User: What surface of the target does this nanobody cover?

Advisor: It covers a patch of strand and adjoining loops, plus part of a helix, on an AMP-binding enzyme C-terminal domain-containing protein from Acidobacteriota. Both the complexes and the binding outcomes are computed, not measured.

User: Here are the sequences, numbered sequentially along each chain rather than by an antibody scheme.

Target: MATGDKFFCDSEGYYHYCGRADDMLKVAGMWVSPMEVENALLGHPYIAEAAVVGATDERGLSYSVAHVVLRGNAQGSEKLAAEICEHVKARLVSYKVPREVRFCAELPKTVTGKIQRFKLRGA

Starting binder: QVQLQESGGGLVQAGGSLRLSCAASGRGFSLYQMGWFRQAPGKEREFVAAISGSGGRTKYVDSVKGRFTISRDNSKNTVYLEMNSLKPEDTAVYYCGAVGYDDLGYFGVETYDYWGQGTQVTVSS

A model of the two together, with the target as the first chain:
């Protein structure tokens, strides 16, 4: 079990991998795995890449933001953002649905192609 | 992907003005944060100004505040640098840079993924 990873114990006593501790988000007092939400997003036919990061509102409360790159000729809109949120809602519990979807031309990446989520948090 | 071409450089006397343009080609210009950088002979490329994809937020290096204005026209896929009260110290090649997301935390050259070829600005005393 790697240091900094988080797990939860379900009602049957099994541990589930939730990702790294320093990557987990706390939304409305509940832990949210960015990886889990990103996997749900990537199931949407128009989404090519996705990165989920935390943000803080003016009251200091945490929420999640999905940064997405769309496939091909698809264009971002409020309608598409709502459809993406409905797609996630159909697959995950409600508190895991991103509050906001932002469309990006490209996500920040290392030279090896890994997404650098910390660059999205400072917006 | 975006391709960038700067224009508007030239020779101007101290106290004068120039307006630089950076034309972008490719899709999704309004999704790109844009920046201006400059490189004087023998020096590293340095940050001058940046503007968010929507145009709602801007940042400047202290030495140009009040003299330079960055702006953009997303309908024309163009970013501008209006340079007033020019000084000999402003002499440099000016570069336009682009990055595919808005990022306030990083102003360095390493933040930007796409660059133009540069336009020379020379300010004579």
């Amino acid at each position: 079990m790697a240091t900094g990873d988080k797990f939860f114990c379900d009602s049957e006593g099994y541990y589930h991998y939730c990702g790294r501790a320093d990557d987990m988000l706390k939304v409305a007092g509940m832990w949210v795995s960015p990886m889990e939400v990103e996997n749900a997003l990537l199931g949407h036919p128009y989404i090519a890449e996705a990165a989920v990061v935390g943000a803080t509102d003016e009251r200091g409360l945490s929420y999640s933001v999905a940064h997405v790159v769309l496939r091909g000729n698809a264009q971002g809109s409020e309608k598409l953002a709502a459809e993406i949120c409905e797609h996630v809602k159909a697959r995950l519990v409600s508190y895991k649905v991103p509050r906001e979807v932002r469309f990006c031309a490209e996500l920040p990446k290392t030279v090896t192609g890994k997404i650098q989520r910390f660059k999205l948090r400072g917006a | 992907q975006v391709q960038l071409q700067e224009s508007g450089g030239g020779l101007v006397q101290a106290g004068g003005s120039l307006r630089l343009s950076c034309a972008a080609s490719g899709r999704g210009f309004s999704l790109y944060q844009m920046g201006w950088f400059r490189q004087a002979p023998g020096k590293e490329r340095e940050f001058v100004a940046a503007i968010s994809g929507s145009g709602g937020r801007t940042k400047y290096v202290d030495s140009v505040k009040g003299r330079f204005t960055i702006s953009r026209d997303n309908s024309k896929n163009t970013v501008y640098l209006e340079m007033n009260s020019l000084k000999p110290e402003d002499t440099a090649v000016y570069y336009c840079g682009a990055v595919g997301y808005d990022d306030l935390g990083y102003f360095g050259v390493e933040t930007y993924d796409y660059w133009g070829q540069g336009t020379q600005v020379t300010v004579s005393s």

The first trial changes binder L to G at position 31 in CDR1 and D to T at 103 in CDR3. L31 rests against target F103, C104 and A105, while D103 grazes K119. Is the result a stronger or weaker binder?

Advisor: Stronger, by prediction, and both edits enter the incumbent, the best design so far. G31 makes a backbone-to-backbone hydrogen bond with target A105, and T103 only brushes K119 and G122. Target R102 gains a salt bridge from binder D102 and packing from L104. Glycine may let the backbones approach, but neither edit is tested alone.

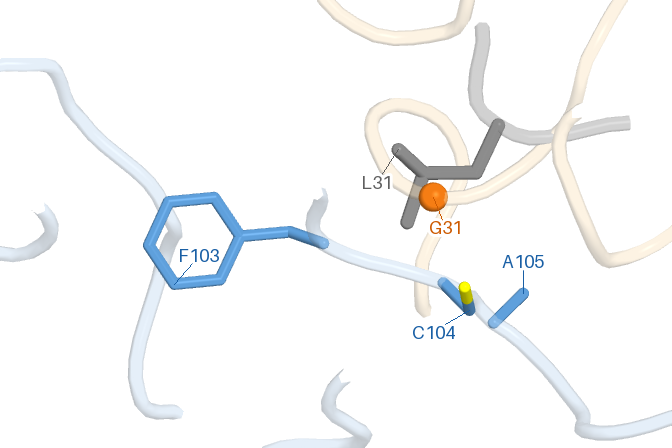
L31G beside target F103, C104 and A105, with the old side chain gray, the new residue orange and the target blue. Each close-up shows one of several predicted models, with close polar atoms joined by dashes; only those that persist from model to model count as bonds in the text.

User: Binder G31 bonds to target A105's backbone, and G100 in CDR3 to those of A105 and E106. Would G to R at 31 with G to P at 100 hurt the grip?

Advisor: Yes, predicted binding weakens greatly, and no reliable pose emerges. Proline lacks a backbone NH and arginine adds bulk, so either could disrupt the pairing.

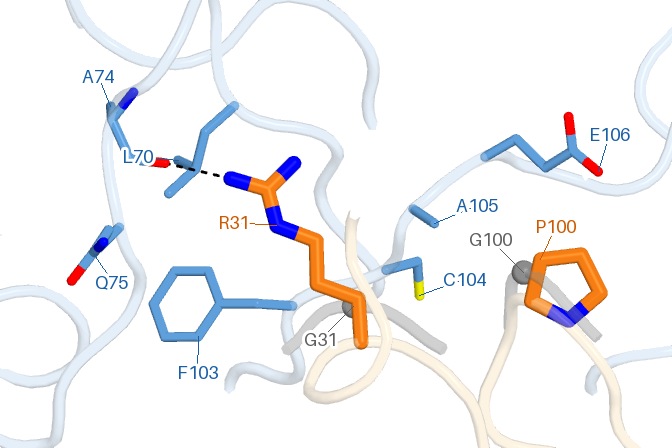
G31R and G100P near target F103, C104, A105 and E106.

User: Binder Y32 in CDR1 lies against target A105 and hydrogen-bonds to E106. Is Y to M at 32 likely to make the binder stickier?

Advisor: No, it is predicted to be far less sticky, with no dependable placement. Flexible methionine probably cannot stand in for the flat, hydroxyl-bearing ring.

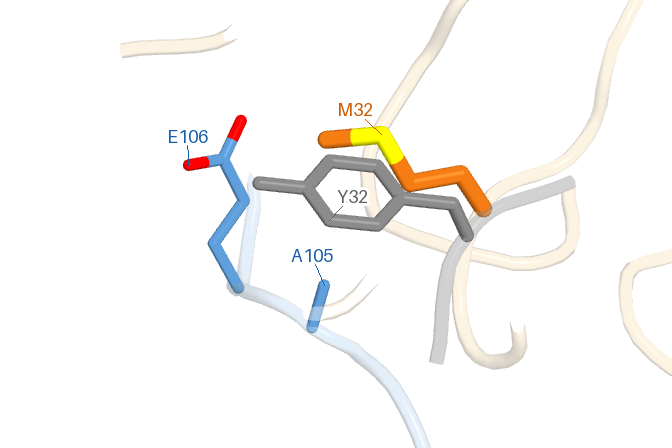
Y32M beside target A105 and E106.

User: With those same contacts at stake, is the effect of Y to L at 32 on affinity positive, negative or null?

Advisor: Strongly negative in the prediction. The pose is again uncertain, suggesting that hydrophobicity alone is not enough here.

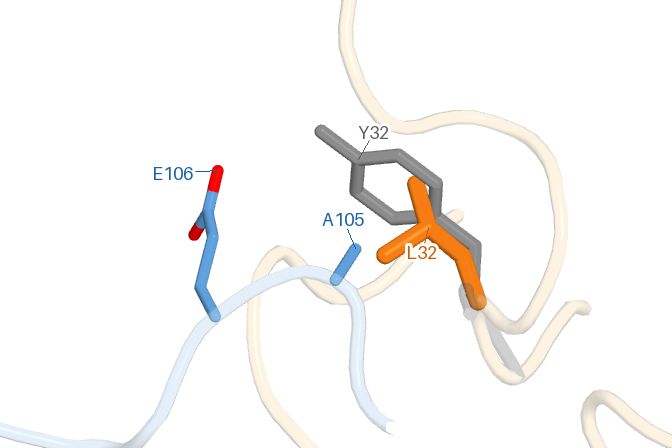
Y32L overlaid on the incumbent's pose, beside target A105 and E106.

User: Binder G28 in CDR1 just grazes target A105. Is binding gained or reduced with G to R at 28?

Advisor: Gained, as modelled, and this becomes the incumbent. R28 lies against target V69 and A105 and hydrogen-bonds to the L70 backbone. Its long stem and polar tip seem to suit a nonpolar patch beside exposed backbone. Binder L104 also shifts from target R102 to G122.

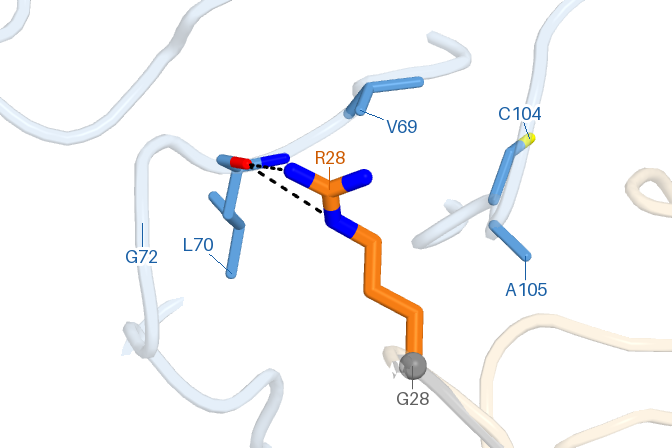
G28R among target V69, L70 and A105.

User: Given those contacts with target V69, L70 and A105, is R to T at 28 likely to be harmful?

Advisor: Yes, predicted binding falls. T28 hardly reaches A105, presumably being too short. Binder Q1 and Y32 also lose their hydrogen bonds to target E106.

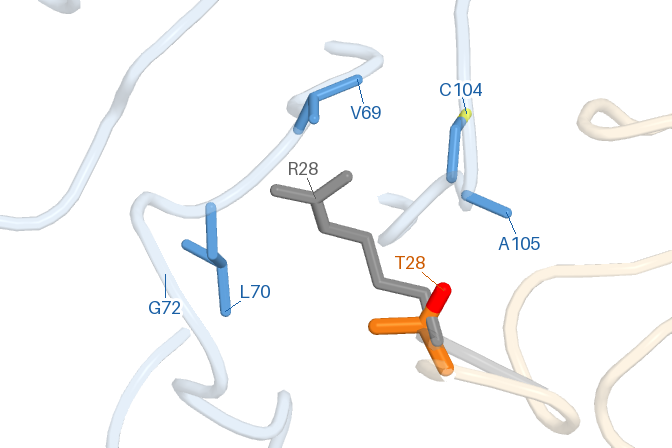
R28T among target V69, L70 and A105.

User: Binder R27 in CDR1 lightly touches target G72 and N73. Would R to D at 27 give a stronger or weaker binder?

Advisor: Neither; the prediction is comparable, so the incumbent stays. D27 has no lasting contact, suggesting a peripheral position. The bonds from binder Q1 and Y32 to target E106 vanish here too, so they may be dispensable.

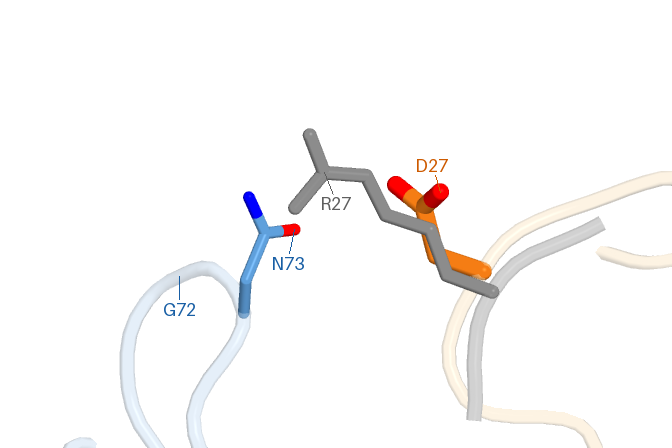
R27D near target G72 and N73.

User: Binder Y106 in CDR3 has no stable target contact. Would Y to N at 106 hurt the grip?

Advisor: No, it is expected to improve it, and N106 joins the incumbent. It makes no stable contact either, so the contacts do not explain the gain.

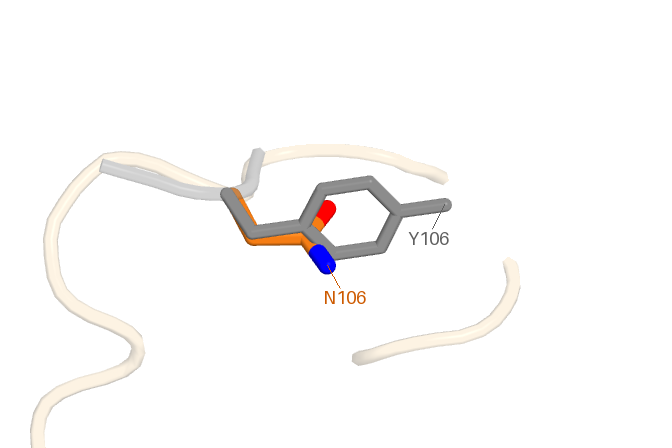
Y106N, with no target residue close enough to draw.

User: Binder Y114 in CDR3 presses against target E106 and hydrogen-bonds to it. Is Y to F at 114 likely to make the binder stickier?

Advisor: No, less sticky by prediction. F114 keeps the packing but loses the bond, and binder Y32 stops packing against E106. The hydroxyl probably helps hold that glutamate in place.

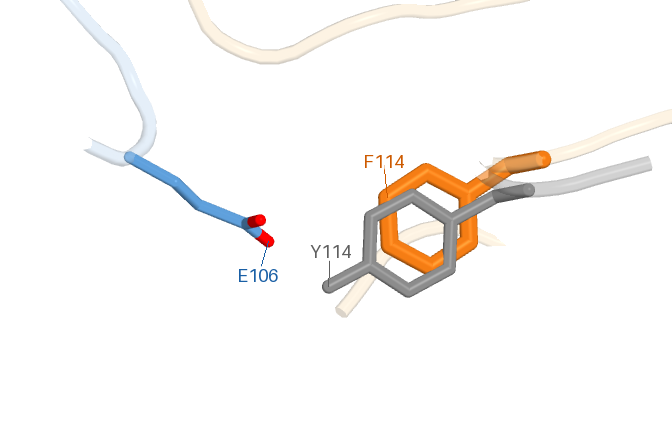
Y114F beside target E106.

User: Binder G100 pairs with the backbone of target A105 and E106. Is the effect of G to A at 100 positive, negative or null?

Advisor: Sharply negative for computed affinity. A100 keeps the pairing and adds packing on both residues, while binder D102 gains packing against target R102. Binder D113 no longer sits near the like-charged E106, but Y32 loses both its bond and its packing there. The extra methyl may disturb a tight fit.

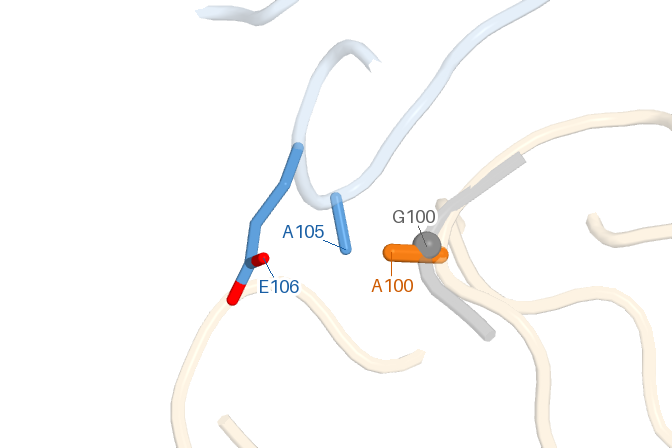
G100A beside target A105 and E106.

User: Binder R28 touches target V69 and A105 and bonds to L70. Is binding gained or reduced with R to F at 28?

Advisor: Reduced, in the prediction. F28 lies against L70, G72 and A105, but misses V69 and cannot donate a side-chain hydrogen bond. Bulk apparently does not replace arginine's reach and polar tip.

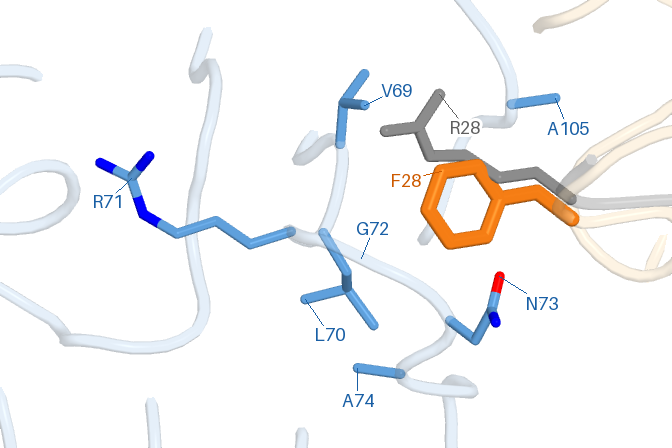
R28F among target V69, L70, G72 and A105.

User: Binder Y32 leans on target A105 and E106 and hydrogen-bonds to the latter. Is Y to R at 32 likely to be harmful?

Advisor: Yes, severely so in the prediction, with no convincing pose. A charge opposite to that of E106 apparently cannot make up for the ring's fit.

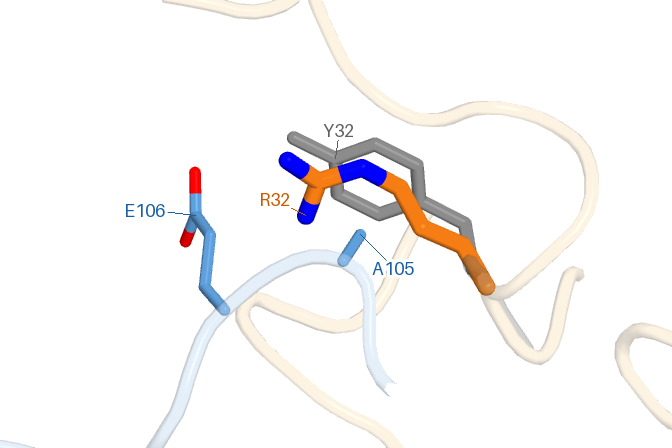
Y32R overlaid on the incumbent's pose, beside target A105 and E106.

User: Binder Y32 contacts target A105 and E106, and L104 in CDR3 rests on R121 and G122. Would Y to A at 32 with L to D at 104 give a stronger or weaker binder?

Advisor: Weaker, as modelled. D104 forms a salt bridge with target R102, touches G122 and bonds to its backbone, and binder D102 packs against R102. However, A32 only skims A105, binder R28 loses V69 and L70, and Q1 loses its E106 bond. The CDR1 losses may outweigh the gains, though the edits cannot be separated.

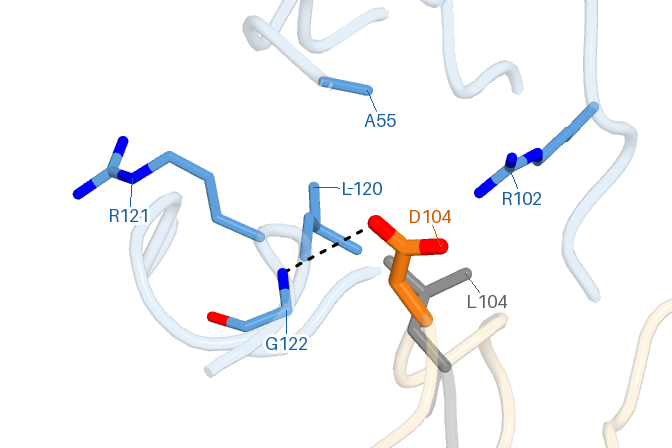
L104D near target R102, R121 and G122.

User: Binder Y101 in CDR3 nestles against target C104, P108, K119 and L120, while Y32 sits on A105 and E106. Would Y to L at 32 with Y to S at 101 hurt the grip?

Advisor: Yes, predicted binding is far weaker, with no trustworthy pose. Leucine at 32 already does that alone in an earlier design, so serine's share is unknown.

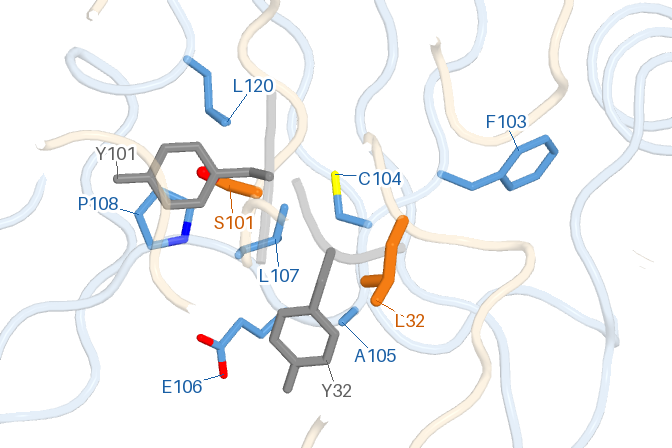
Y101S and Y32L near target C104, A105, E106, P108 and L120.

User: Starting from those same contacts, is Y to F at 32 with Y to G at 101 likely to make the binder stickier?

Advisor: No, it is expected to be much less sticky, and its placement is uncertain. Phenylalanine keeps the ring at 32, so losing the broad packing at 101 is a plausible cause, but neither edit is isolated.

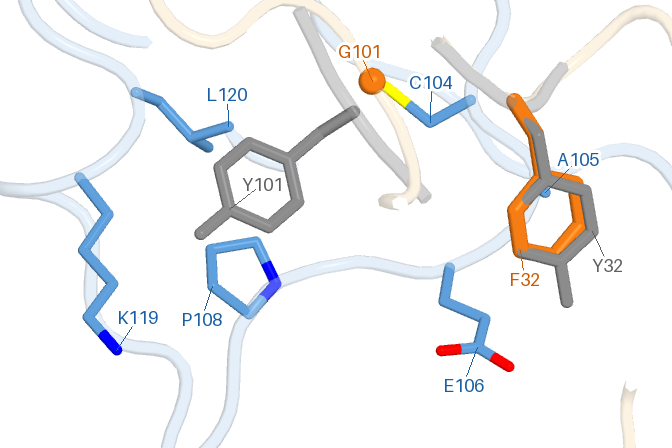
Y101G and Y32F overlaid on the incumbent's pose, near target A105, E106, P108, K119 and L120.

User: Which design comes out best overall?

Advisor: The incumbent carrying G to R at 28, L to G at 31, D to T at 103 and Y to N at 106. It is predicted to bind far better than the starting design, with moderate confidence in the modelled interface.

Final binder: QVQLQESGGGLVQAGGSLRLSCAASGRRFSGYQMGWFRQAPGKEREFVAAISGSGGRTKYVDSVKGRFTISRDNSKNTVYLEMNSLKPEDTAVYYCGAVGYDTLGNFGVETYDYWGQGTQVTVSS

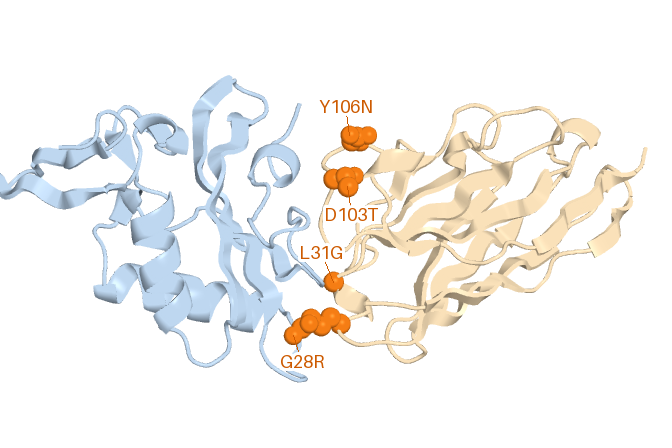
The whole final complex, with the target pale blue, the binder pale orange and side chains that differ from the start as orange spheres.

User: What does this target want from a binder?

Advisor: The predictions favor a close fit around target A105 and E106. Binder glycines at 31 and 100 pair with the backbone there, while tyrosines at 32 and 114 supply packing and hydrogen bonds. At 28 they favor a long side chain with a hydrogen-bond donor, such as arginine, to reach target V69 and the L70 backbone. Binder Y101 covers target C104, P108, K119 and L120, so its ring looks worth keeping, though it is never changed alone. Asparagine is preferred to tyrosine at binder 106, for reasons the contacts do not show.

The predictions argue against adding even a methyl at binder 100, replacing Y32, removing the hydroxyl at 114, or putting a short or purely nonpolar side chain at 28.